Nanobody design against a Streptomyces helix-turn-helix transcriptional regulator

Target sequence: MTTLSLMAPHVYALYREAADRRRPPVRLTLRELEVLRCVARGMTTPQIAEQLVVSRSTVRKHLENAFSRLGVSSRTAALARVFPEHDAP

Starting nanobody, numbered sequentially along the chain: DVQLQASGGGSVQAGGSLRLSCVASQNLDPSAEIGWYRQVPGSQRERVALIIGELLAYAGSVEGRFTISRDNAKNSIYLQMNNLKPEDSAVYYCRAKDRGDYWGQGTQVTVSS

All structures and binding outcomes here are computed predictions rather than measurements.

Trial 1 made I52F in the binder's CDR2, and predicted binding was unchanged. Ile52 had packed against target Leu33, whereas the phenylalanine lay against target Val82 and Phe83. One hydrophobic contact surface seemed to have been traded for another of similar value. The starting design was retained.

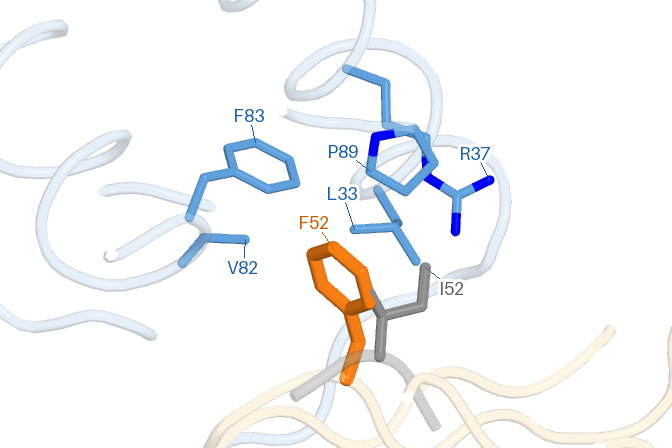
I52F near target Leu33, Val82 and Phe83, with the old side chain gray, the new one orange and target residues blue. In every panel, a dashed line is a polar contact in that particular model; the text goes by what most predictions agree on, which may be fewer bonds.

Trial 2, E33Y/L56I, was computed to be unfavorable. Binder Glu33 in CDR1 had formed a salt bridge with target Arg37, which neutral tyrosine cannot reproduce. Binder Leu56 in CDR2 had rested on target Pro25 and Arg27, its backbone hydrogen-bonded to those of target Val26 and Leu28. The variant had no reliable pose, and the cost could not be assigned to either mutation.

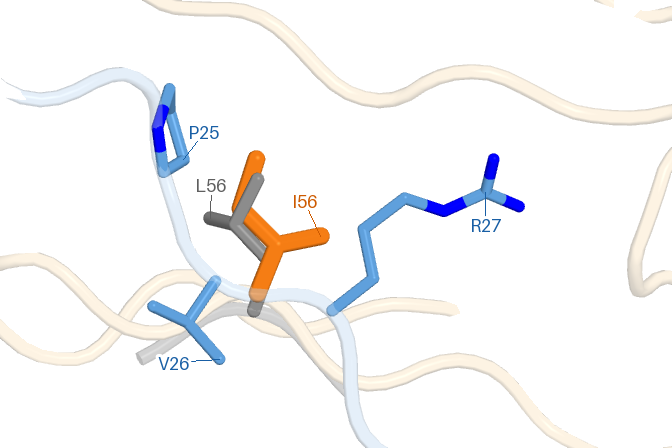
L56I beside target Pro25, Val26 and Arg27.

Trial 3 introduced L50M/E54M in CDR2 and left predicted binding about the same. Met50 covered target Leu30 as leucine had. Binder Glu54 had only grazed target Pro25 and Val26, while Met54 made a backbone hydrogen bond with Val26. Elsewhere, the salt bridge from binder framework Arg47 to target Glu34 disappeared, possibly offsetting that gain. Neither mutation was kept.

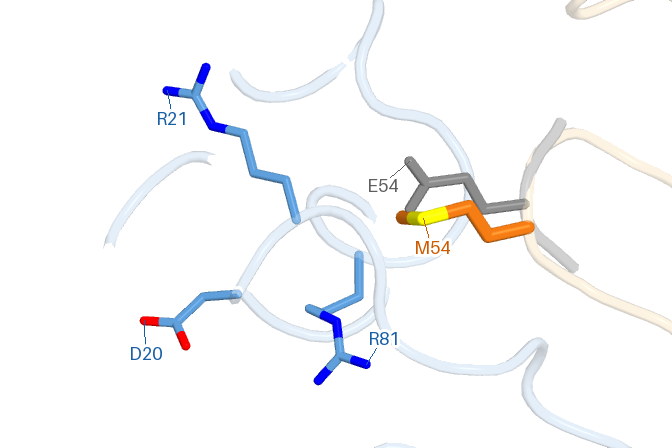
E54M with target Asp20, Arg21 and Arg81.

In trial 4, L50H/Y58D reduced predicted binding. Binder Leu50 had packed on target Leu30. Binder Tyr58, also in CDR2, had lain along target Arg27 and made backbone hydrogen bonds with target Leu28 and Leu30. No dependable pose emerged, but both replacements were more polar, and either might have weakened the packing.

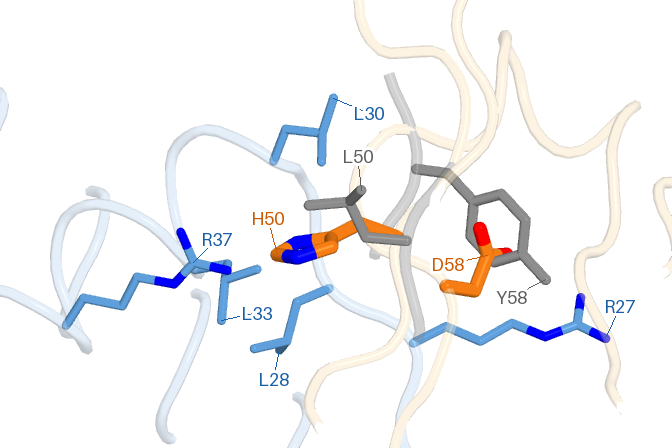
L50H/Y58D laid onto the earlier design's pose, near target Arg27, Leu28 and Leu30.

Trial 5 tested Y58P/A59R in CDR2, which was computed to be unfavorable. Proline lacks both the ring that had covered target Arg27 and a backbone NH, so it may have disrupted the pairing of binder position 58 with the target strand. Binder Ala59 had scarcely reached target Leu30. Without a trustworthy pose, the part played by the much larger Arg59 stayed unknown.

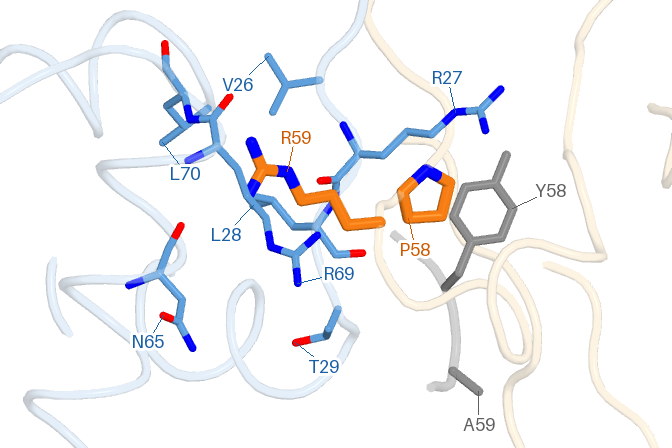
Y58P/A59R laid onto the earlier design's pose, near target Arg27, Leu28 and Thr29.

With L56W/A59F in trial 6, predicted binding was reduced. Large aromatics replaced binder Leu56, which had sat on target Pro25 and Arg27, and Ala59, at the fringe of target Leu30. The added bulk may have held the paired backbones apart, although the model could not place the variant with confidence.

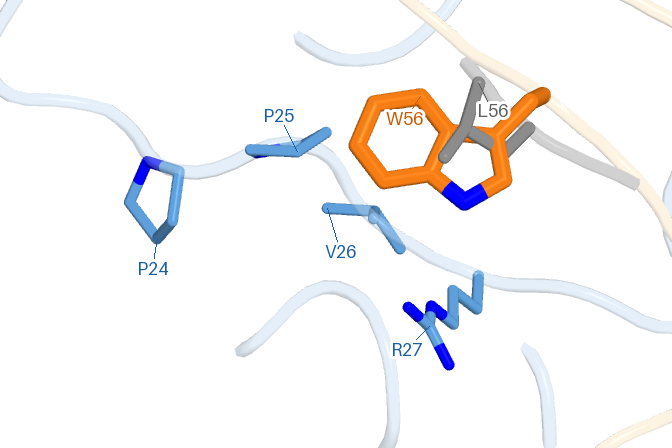
L56W laid onto the earlier design's pose, beside target Pro25, Val26 and Arg27.

Trial 7 combined E54Q/L55F in CDR2 and lowered predicted binding. Binder Glu54 had made little contact, but Leu55 had nestled among target Leu28, Leu33 and Val82. A rigid ring might have fitted that hydrophobic site poorly. The pose was uncertain, however, and the loss of charge at position 54 could also have mattered.

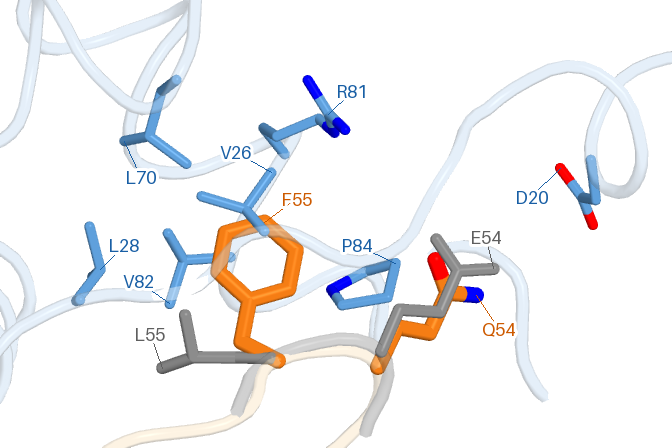
E54Q/L55F laid onto the earlier design's pose, near target Val26, Leu28, Arg81 and Val82.

Trial 8 made L55I, and predicted binding was improved. Binder Ile55 kept the contacts with target Leu28 and Val82 while exchanging target Leu33 for Val26. Since the two side chains are equal in size, the gain probably came from shape, or from the preference of β-branched residues for an extended backbone. This became the best design so far.

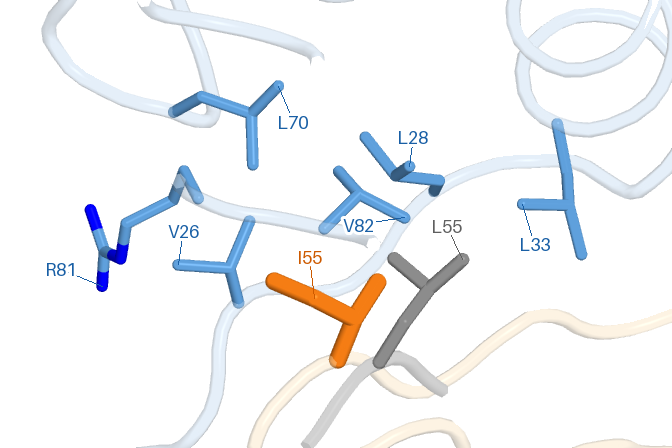
L55I among target Val26, Leu28, Leu33 and Val82.

In trial 9, I55E/A59I was computed to be strongly unfavorable. Binder Ile55 had packed against target Val26, Leu28 and Val82, and burying a carboxylate among such residues would be expected to be costly. No reliable pose was available to confirm this, or to show what Ile59 did where alanine had brushed target Leu30. The L55I design stayed in place.

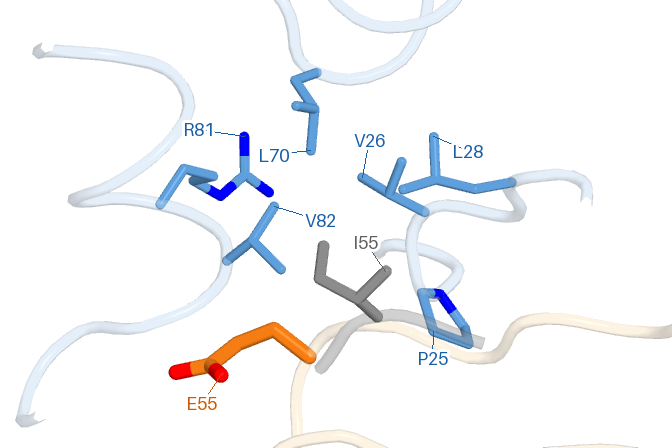
I55E laid onto the earlier design's pose, near target Val26, Leu28 and Val82.

Trial 10 introduced I52R/A57F in CDR2, a pair computed to be favorable. Binder Ile52 had touched target Leu33. Arg52 instead formed a salt bridge with target Glu85, hydrogen-bonded to the backbone of Val82 and packed on Phe83, despite lying near the like charge of target Arg37. Binder Phe57 retained alanine's contacts with target Leu30 and Leu33 and extended to Leu28, while Ile55 gained packing on target Arg81. Both the polar anchoring and the fuller hydrophobic cover plausibly helped, but their shares were not separated. Both mutations joined L55I in the best design so far.

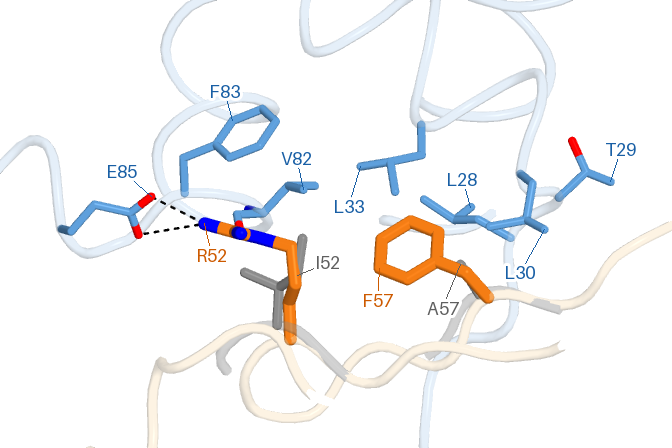
I52R/A57F with target Leu28, Leu30, Leu33, Val82, Phe83 and Glu85.

Trial 11, D29L in CDR1, made no appreciable difference to predicted binding. Neither aspartate nor leucine at this binder position touched the target consistently. Binder Phe57 picked up a contact with target Thr29 without evident benefit, and the mutation was dropped.

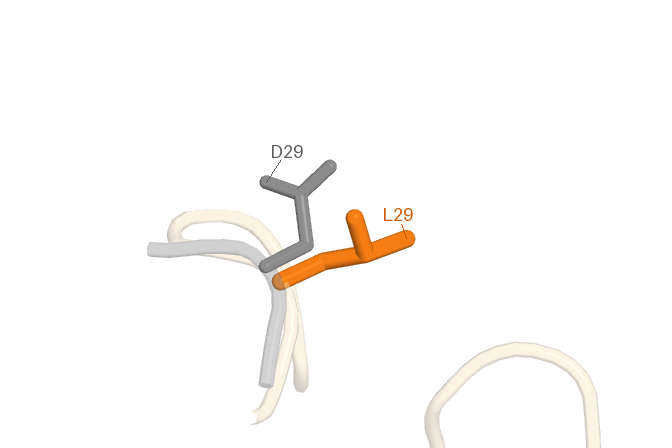
D29L, with no target residue close enough to be drawn.

Trial 12 made I55N, and predicted binding was reduced. In the best design so far, binder Ile55 packed against target Val26, Leu28, Leu70, Arg81 and Val82. Asparagine gave up this packing for a hydrogen bond to the Arg81 backbone, and binder Phe57 again reached target Thr29. As a lone mutation, it suggested that a polar bond could not repay the loss of hydrophobic filling here. Ile55 was retained.

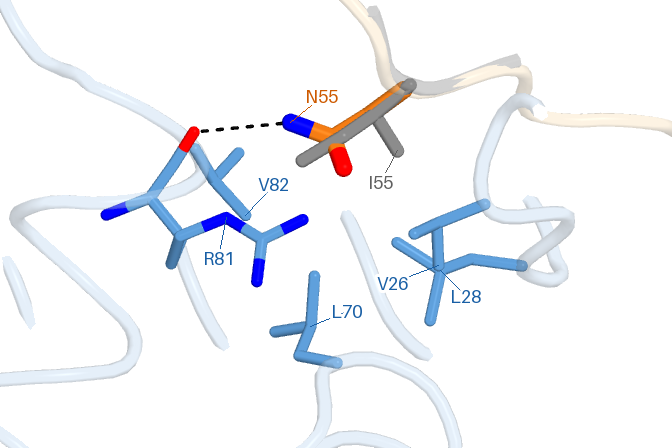
I55N among target Val26, Leu28, Leu70, Arg81 and Val82.

For D29L/A32S in trial 13, predicted binding was unchanged. Both CDR1 positions lacked steady contact with the target before and after mutation, which was consistent with the neutral result. The pair was not carried forward.

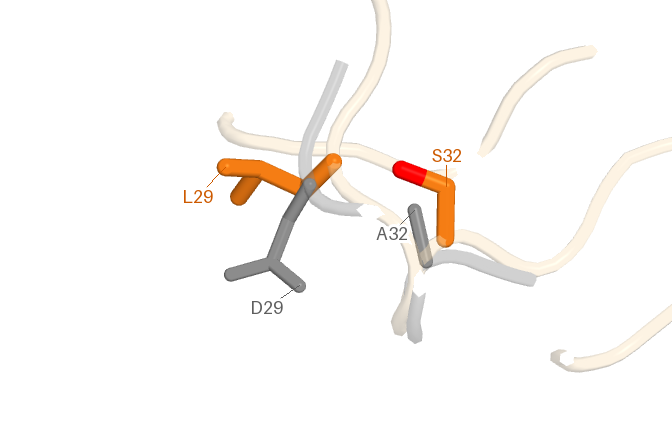
D29L/A32S, with no target residue near enough to be drawn.

Trial 14, R52I/I55W, sharply reduced predicted binding. Binder Ile52 returned to target Leu33, forfeiting arginine's interactions with target Val82, Phe83 and Glu85. Binder Trp55 touched the same target residues as isoleucine and added a hydrogen bond to the backbone of target Arg81, so its contacts alone did not explain the drop. Loss of the arginine, strain from the bulky indole, or both could have been responsible. Neither change was kept.

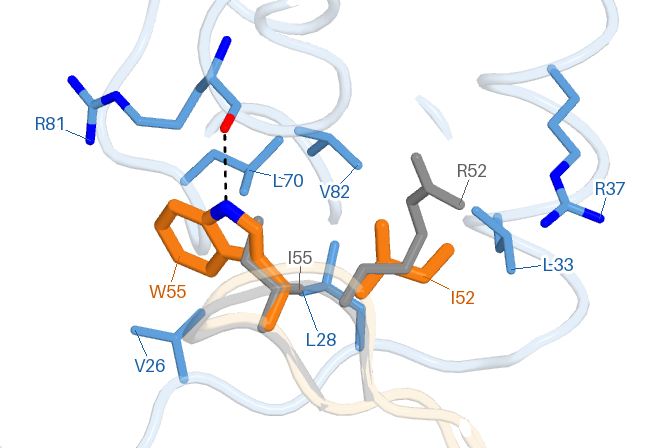
R52I/I55W with the old binder laid onto the new pose, near target Leu28, Leu33, Arg81 and Val82.

Trial 15 paired S31F/A32S in CDR1 and was computed to be favorable. Binder Ser31 had lightly touched target Pro84, whereas Phe31 made no steady contact. Binder Ser32 just reached target Glu85, where alanine had made no lasting contact. These marginal changes did not account for the gain, which may have involved loop conformation. A32S had been neutral alongside D29L, but S31F was never tested alone. The pair was carried into the best design so far.

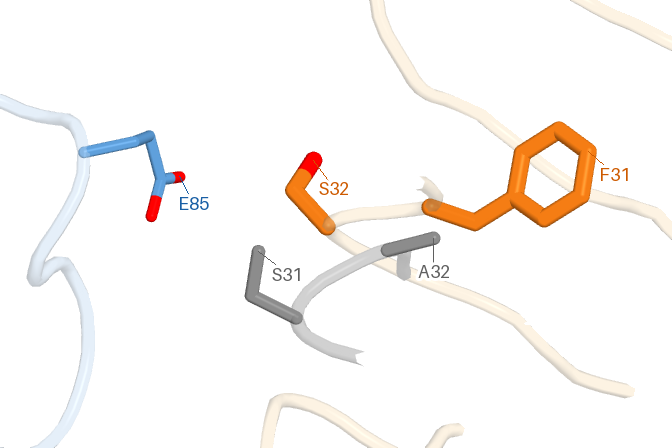
S31F/A32S with the old binder laid onto the new pose, near target Glu85.

Trial 16 made G53N in CDR2, and predicted binding held level. Binder Gly53 had no steady contact, while asparagine hydrogen-bonded to the backbone of target Arg81 and packed on target Pro84. Desolvating the amide or losing glycine's backbone freedom may have cancelled these gains. Glycine was retained.

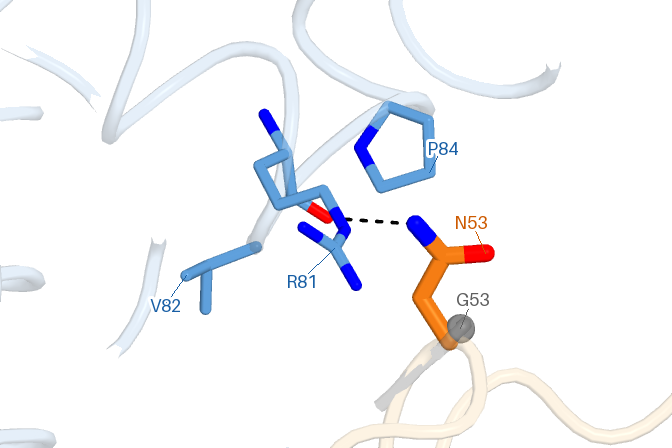
G53N beside target Arg81, Val82 and Pro84.

The best design overall came from trial 15 and carried S31F/A32S/I52R/L55I/A57F. Its predicted binding was greatly improved over the start, and its interface was modelled with confidence.

Final sequence: DVQLQASGGGSVQAGGSLRLSCVASQNLDPFSEIGWYRQVPGSQRERVALIRGEILFYAGSVEGRFTISRDNAKNSIYLQMNNLKPEDSAVYYCRAKDRGDYWGQGTQVTVSS

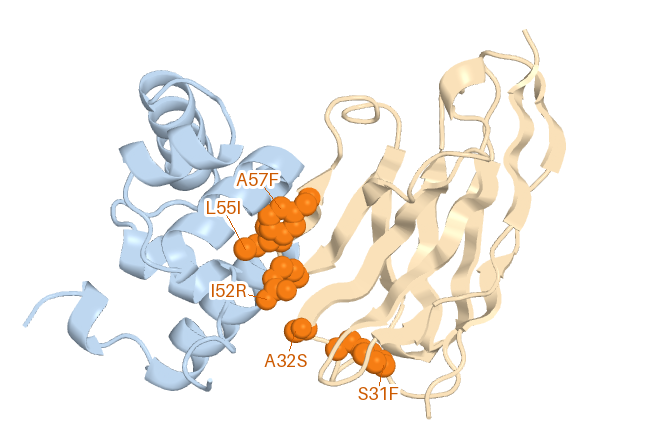
The whole final complex, with the target pale blue, the binder pale orange and side chains that differ from the start as orange spheres.

For this target, the predictions favored a CDR2 that paired with the backbone of target Val26, Leu28 and Leu30 through binder Leu56 and Tyr58, whose side chains covered target Pro25 and Arg27. Between them, binder Phe57 spread over target Leu28, Leu30 and Leu33. Binder position 55 did best with a medium-sized aliphatic residue, isoleucine over leucine, in the site lined by target Val26, Leu28, Leu70, Arg81 and Val82. Position 50 appeared to suit leucine or methionine against target Leu30.

Around this core, the favored design placed binder Arg52 against target Glu85, binder Glu33 against target Arg37 and binder Arg47 against target Glu34. Arg52 was best kept together with Phe57, and Phe31 with Ser32, since each gain was computed for the pair. The predictions argued against a polar residue at binder position 55. Less certainly, because the evidence came from double mutants, they also disfavored charge or aromatic bulk there, replacing Leu56 or Tyr58, and enlarging Ala59. Extra hydrogen bonds alone did not reliably improve predicted binding.